# Designing a minibinder against cytochrome c

How does a small helical protein hold on to a surface that mixes charged side chains, exposed backbone and patches of hydrocarbon? That is the problem posed by this helix-and-loop site on cytochrome c from Pseudomonadota, where polar groups must trade water for new partners. All structures and outcomes here are computed from predictions of the interface, not measured.

The target sequence: MNARCLSLLVIAGTTLATQAADLNAGKAKSEQVCASCHNVDGNSTNPQYPVLAGQHGDYIARALHDYQTGVRTNAIMAGMAKPLTKDDIANLADWFASQQSGLNMKR

The starting binder, 87 residues long: SLFGLNLKSGYPEQYLMQELEMFFLQAKYISQFKQGGKLSEEQYEKIAKNYIEEAREDIREEAAEDGISPKKYLAVVDELEKWILSQ

Predicted starting complex, target first:
């Protein structure tokens, strides 16, 4: 590849690779921490736990951060959010936002 | 606009509007459990009331964080409460 084509591929490839890594890492973190309450894709089947699938990623990221800092109170979610890194939060937000929501079900 | 609430977009107001959107969708989800016969009337009322109280708490906390009065948003939650308890 010539230098100009290589530069474009690197920029585009970096963007694509970062996006793909974020989604894979978000799924893995969801499986470890979130899935028992929200399901891995965020389509909770328990009405006590919110459906996260398809929600706005910036909303999810802000809510998790605010649980960590104590701005947003909930004893369970504060405990779940406390060990999450900034990367974990970003990856979870991207993962859940990319999922298809079951909230648009009939009936 | 949610329950007649028409707010200009902006970072602080946008987040609280996303909160309200989440509350409405989740309330609809909870109501489907009653409509599907998965919850008794007593169980439904308890889950719905608990959810509404959490929604109020979240609005107060996030509005305070953003330096915004929660009043308009709490009024919308009051309407949501009437709706969910009438299901």
């Amino acid at each position: 590849m010539n230098a100009r084509c290589l530069s474009l591929l690197v920029i585009a490839g970096t963007t694509l690779a970062t996006q793909a890594a974020d989604l894979n890492a978000g799924k893995a973190k969801s499986e470890q921490v979130c899935a028992s309450c929200h399901n891995v894709d965020g389509n909770s089947t328990n009405p006590q736990y919110p459906v996260l699938a398809g929600q706005h990623g910036d909303y999810i990221a802000r809510a998790l951060h605010d649980y960590q800092t104590g701005v947003r109170t909930n004893a369970i979610m504060a405990g779940m959010a406390k060990p999450l890194t900034k990367d974990d939060i970003a990856n979870l937000a991207d993962w859940f936002a990319s999922q298809q929501s079951g909230l648009n079900m009939k009936r | 606009s949610l329950f007649g609430l028409n707010l200009k977009s902006g970072y602080p107001e946008q987040y609280l509007m996303q909160e309200l959107e989440m509350f409405f969708l989740q309330a609809k989800y909870i109501s489907q459990f009653k409509q599907g016969g998965k919850l008794s009337e007593e169980q439904y009322e308890k889950i719905a009331k608990n959810y509404i109280e959490e929604a109020r708490e979240d609005i107060r906390e996030e509005a305070a964080e953003d330096g915004i009065s929660p009043k308009k948003y709490l009024a919308v939650v009051d309407e949501l409460e009437k709706w969910i308890l009438s299901q």

The binder's first helix runs across the target's Tyr59 and along its loop from Ser44 to Val51. The second helix presents acidic side chains to the target's Arg62, Arg72 and Thr73. Each variant changes the best binder so far, which we call the parent.

1. We begin with aspartate in place of Glu62 and serine in place of Asp66, and predicted affinity falls sharply. In the parent, both residues form salt bridges with the target's Arg62, and Glu62 also pairs with its Arg72. The variant cannot be placed reliably on the target. Shortening one acid and removing the other probably undoes this pairing, though we cannot separate their effects.

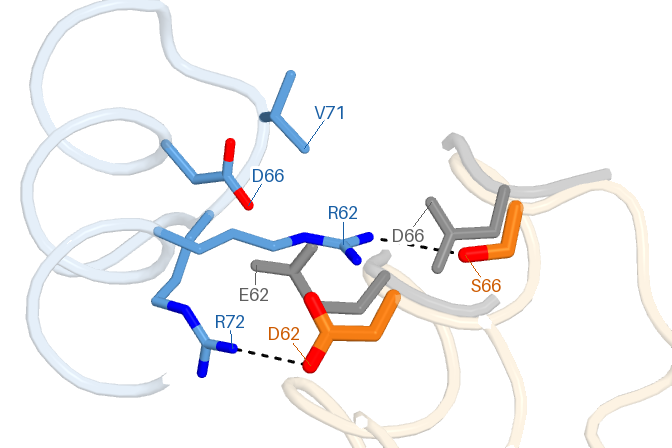
Aspartate in place of Glu62 and serine in place of Asp66, with old side chains gray, new ones orange, and the target's Arg62, Asp66, Val71 and Arg72 blue. Here and below, any dashes link polar atoms that lie close in one sampled model; only those that persist from model to model count as bonds in the text.

2. With leucine in place of Glu21 and valine in place of Leu25, predicted binding is about the same. The hydrogen bond from position 21 to the target's His56 disappears, and valine only grazes the target's Leu103, where leucine rested against it. These contacts seem dispensable, but we keep the parent.

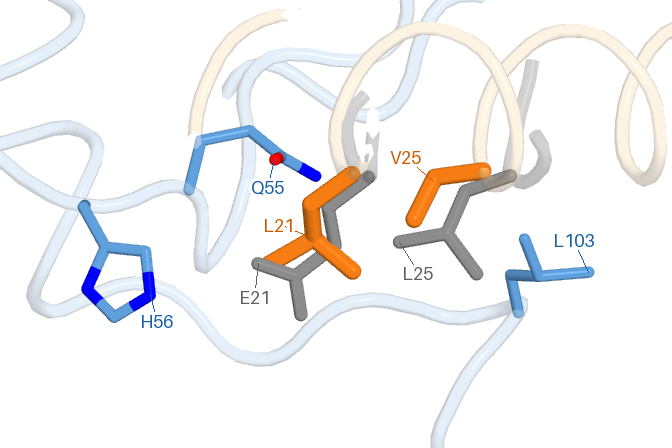
Leucine in place of Glu21 and valine in place of Leu25, near the target's Gln55, His56 and Leu103.

3. Arginine in place of Glu61 is predicted to impair binding severely. The glutamate lies against the target's Arg72 and hydrogen-bonds to both the backbone and side chain of its Thr73. With arginine, no dependable bound arrangement emerges. A likely reason is that the change disrupts those bonds while setting one positive charge beside another.

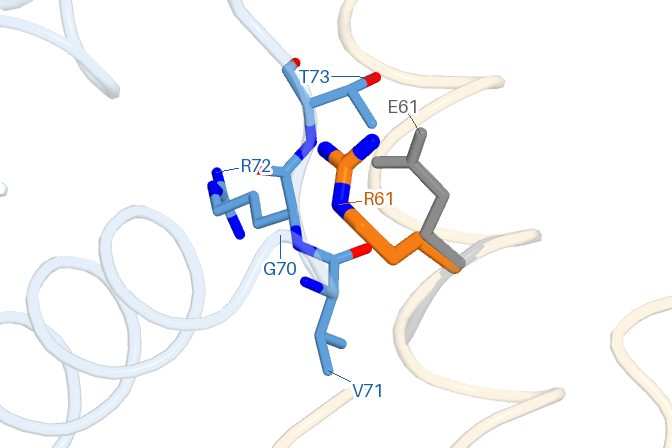
Arginine in place of Glu61, overlaid on the parent's pose, with the target's Val71, Arg72 and Thr73.

4. With lysine in place of Gln14, predicted affinity rises. Glutamine hardly reaches the target's Asp58, whereas lysine forms a salt bridge with it. The longer, positive side chain appears to turn a marginal contact into a useful one. This variant becomes the parent.

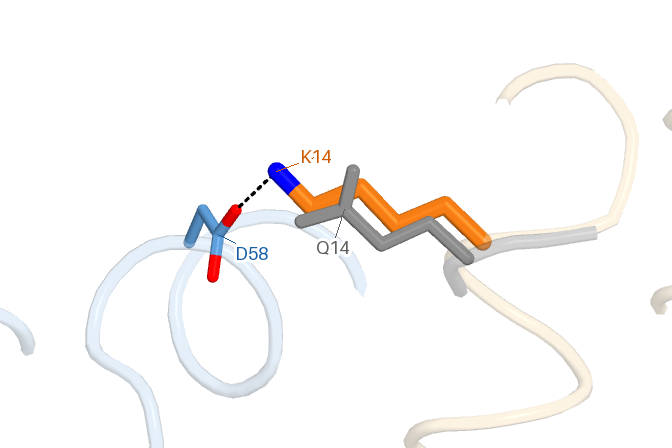
Lysine in place of Gln14, beside the target's Asp58.

5. Phenylalanine in place of Gln18 makes the modelled interaction weaker. Both side chains rest on the target's His56 and Tyr59, but only glutamine can donate a hydrogen bond to the target's Asp58. That loss seems to outweigh the contacts gained elsewhere, so Gln18 stays.

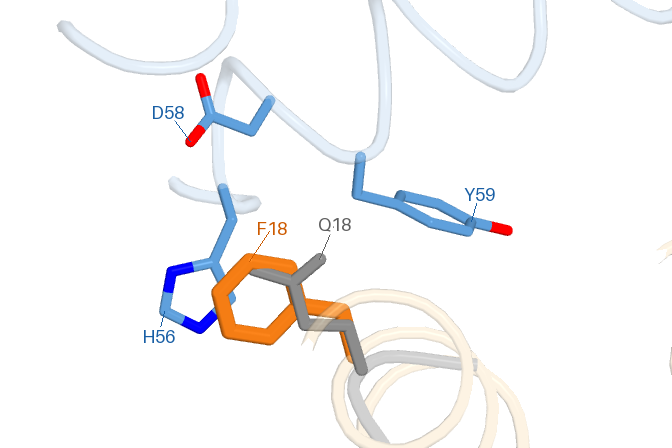
Phenylalanine in place of Gln18, with the target's His56, Asp58 and Tyr59.

6. Leucine in place of Ile47 leaves predicted affinity essentially unchanged. Either isomer sits against the target's Pro47 and Gln48, which suggests that this contact is indifferent to where the side chain branches. The parent keeps isoleucine.

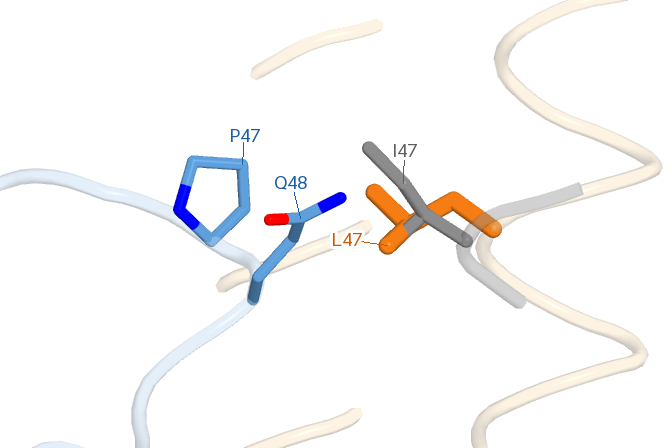
Leucine in place of Ile47, next to the target's Pro47 and Gln48.

7. Aspartate in place of Glu19 has little effect on predicted binding. The shorter acid still lies against the target's Tyr59, hydrogen-bonds to it and forms a salt bridge with the target's Arg72. The carboxylate apparently works at either length, and we retain glutamate.

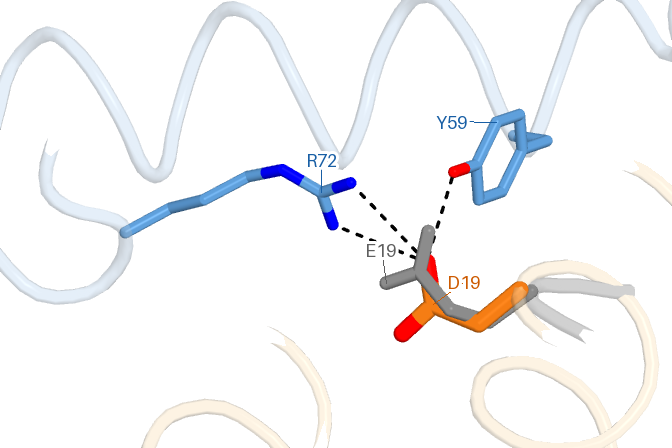
Aspartate in place of Glu19, with the target's Tyr59 and Arg72.

8. Phenylalanine in place of Tyr15, together with histidine in place of Tyr29, is predicted to boost binding. Phe15 stays against the target's Tyr59 and Arg62 but gives up a hydrogen bond to its Arg72. His29 still touches the target's Val51 and Leu103, and now nestles against its Ser44 and Pro47. It also trades tyrosine's hydrogen bond to the Ser44 backbone for bonds to the target's backbone at Asn46 and Tyr49. A closer fit to the loop is a plausible explanation, although neither change is tested alone. Both enter the parent.

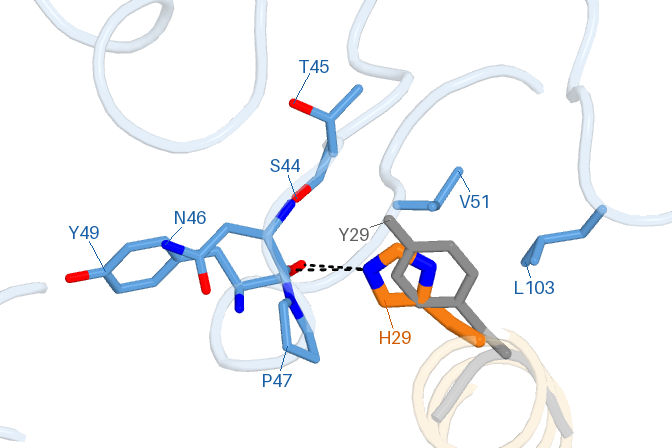
Histidine in place of Tyr29, among the target's Ser44, Asn46, Pro47, Tyr49, Val51 and Leu103.

9. With arginine in place of both Gln26 and Gln32, the modelled interaction is about as strong as before. Position 26 moves its hydrogen bond along the target's backbone from Pro47 to Gln48. Arg32 leans on the target's Leu103, which glutamine only brushed, and bonds to its Gly102 backbone. Meanwhile, the binder's His29 loses contact with the target's Pro47. The new contacts bring no net gain, and neither change is kept.

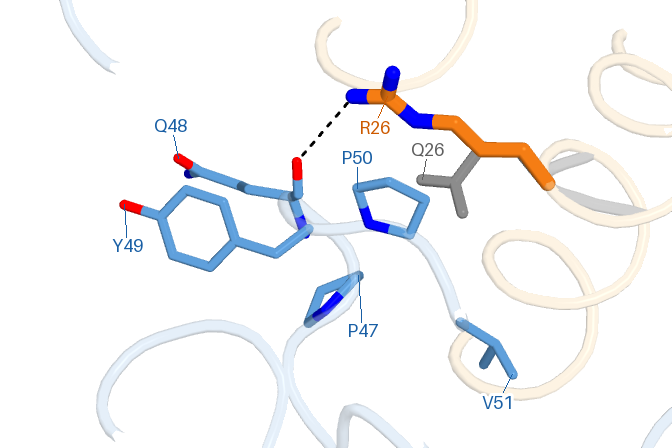
Arginine in place of Gln26, near the target's Pro47, Gln48 and Pro50.

10. Aspartate in place of Leu25 and arginine in place of Gln26 leave predicted affinity roughly level. Asp25 preserves contact with the target's Leu103 and adds a hydrogen bond to its Gln55, while Arg26 again finds the target's Gln48 backbone. The binder's Met22 and His29 lose contact with the target's Pro50 and Pro47, respectively, so gains and losses may cancel. The parent stands.

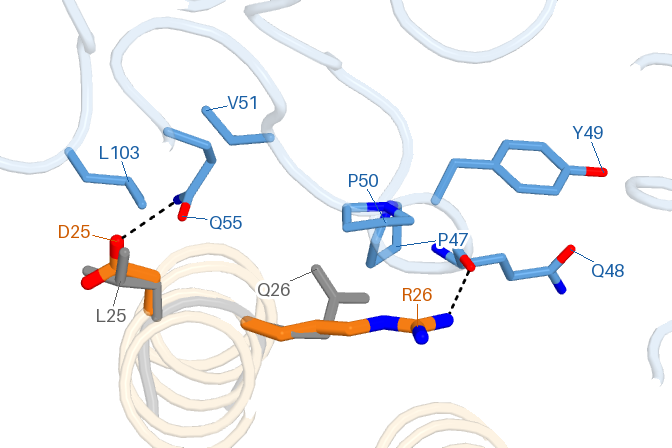
Aspartate in place of Leu25 and arginine in place of Gln26, with the target's Gln48, Pro50, Gln55 and Leu103.

11. The variant with valine in place of Gln18 and tyrosine in place of His29 is expected to be a much weaker binder. Valine, like phenylalanine earlier, touches the target's His56 and Tyr59 but cannot hydrogen-bond to its Asp58. Tyrosine returns to the target's Ser44 backbone, abandoning histidine's bonds to Asn46 and Tyr49. Both changes may contribute, and both are discarded.

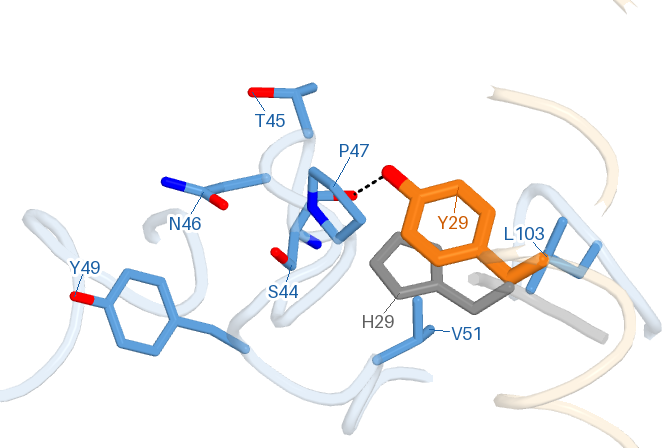
Tyrosine in place of His29, with the target's Ser44, Asn46, Tyr49, Val51 and Leu103.

12. Threonine in place of Glu19 and lysine in place of Glu61 are predicted to diminish binding greatly. Threonine loses the hydrogen bond to the target's Tyr59 and the salt bridge to its Arg72. Lysine touches the target's Val71 and Thr73 without glutamate's hydrogen bonds. The binder's Asp58 and Glu62 also lose salt bridges, which suggests that the damage spreads through the charged network.

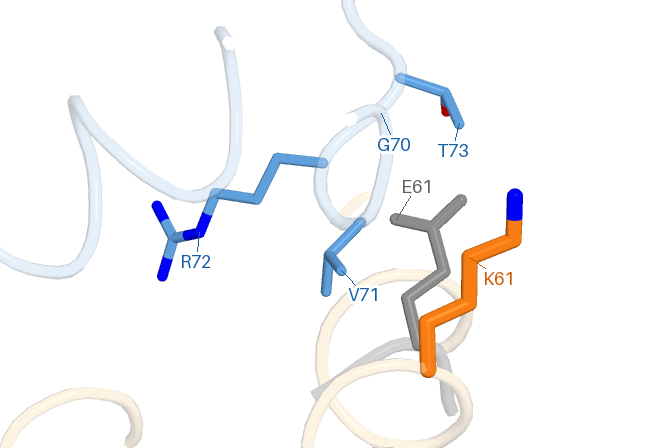
Lysine in place of Glu61, beside the target's Val71, Arg72 and Thr73.

13. With alanine in place of Ser86, predicted affinity holds steady. This position lies in the binder's third helix, and neither residue makes a lasting contact with the target. Serine remains.

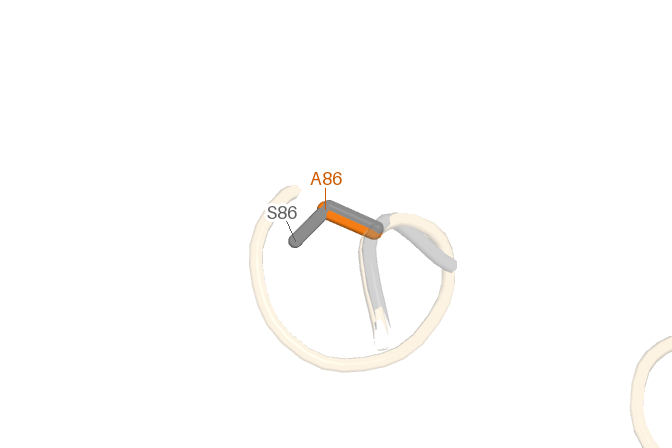
Alanine in place of Ser86, with no target residue close enough to draw.

14. With isoleucine in place of His29 and glutamine in place of Glu62, the modelled interaction gets weaker. Isoleucine keeps the nonpolar contacts with the target's Val51 and Leu103, but its side chain cannot hydrogen-bond to the loop. Neutral glutamine only skims the target's Arg62 and Arg72, where glutamate formed salt bridges. Either loss could explain the decline, and we keep the parent.

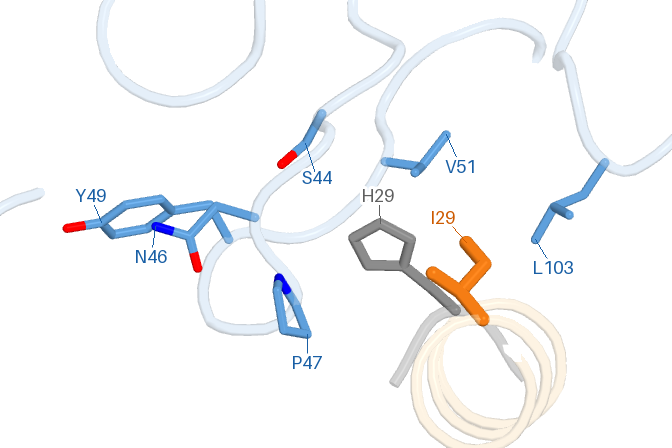
Isoleucine in place of His29, near the target's Asn46, Tyr49, Val51 and Leu103.

15. With tyrosine in place of Gln35, predicted affinity falls steeply. Neither residue touches the target consistently, so local contacts do not explain this. The binder does shift, bringing its Lys38 and Tyr44 against the target's Arg107, while its Glu54 and Asp58 let go of the target's Asn74 and Arg72. That shift may be the cost, though its cause is unclear.

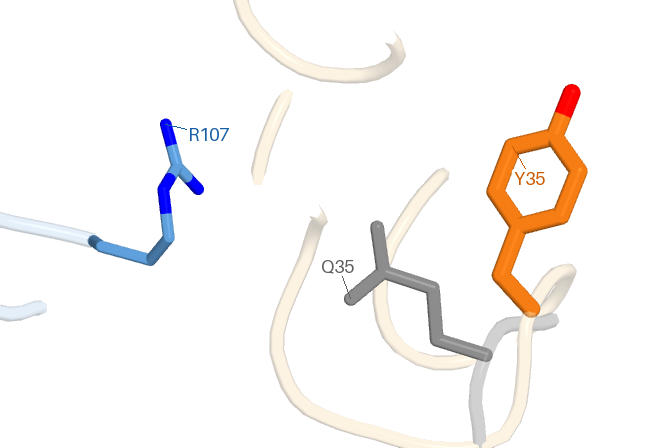
Tyrosine in place of Gln35, with the target's Arg107.

16. Tyrosine in place of Phe33 makes no appreciable difference to predicted binding. The ring stays against the target's Thr45 and Pro47, gaining a hydrogen bond to the Thr45 backbone and losing contact with neighbouring Asn46. The exchange seems even, and phenylalanine stays.

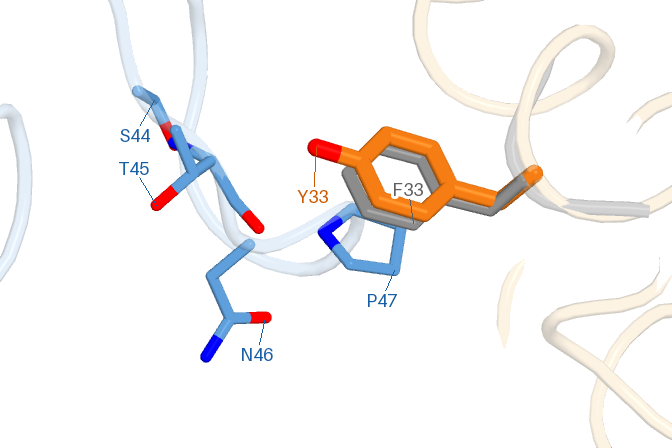
Tyrosine in place of Phe33, beside the target's Thr45, Asn46 and Pro47.

The best design is variant 8, with lysine in place of Gln14, phenylalanine in place of Tyr15 and histidine in place of Tyr29. It is expected to be a much stronger binder than the starting design, and its interface is predicted with confidence.

Its sequence: SLFGLNLKSGYPEKFLMQELEMFFLQAKHISQFKQGGKLSEEQYEKIAKNYIEEAREDIREEAAEDGISPKKYLAVVDELEKWILSQ

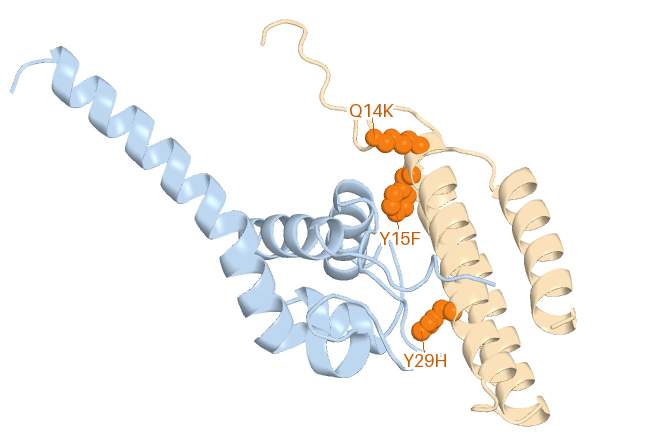
The final complex, with the target pale blue, the binder pale orange and the side chains that differ from the start as orange spheres.

So what does this target want? The predictions favor acids facing its Arg62, Arg72 and Thr73, supplied by binder positions 19, 58, 61, 62 and 66, with either acid serving at 19. At the target's Asp58, they favor a positive lysine at binder position 14 and a hydrogen-bonding glutamine at 18. They also favor, as a pair, phenylalanine at 15 against the target's Tyr59 and histidine at 29 bonded to the loop backbone.

Binder positions 21, 25, 26, 32, 33, 47 and 86 tolerate the changes tried, and an added hydrogen bond need not raise predicted affinity. The predictions argue against stripping or reversing the acidic charges, putting purely nonpolar side chains at 18 or 29, and placing tyrosine at 35, where a residue with no steady target contact can still shift the whole binder.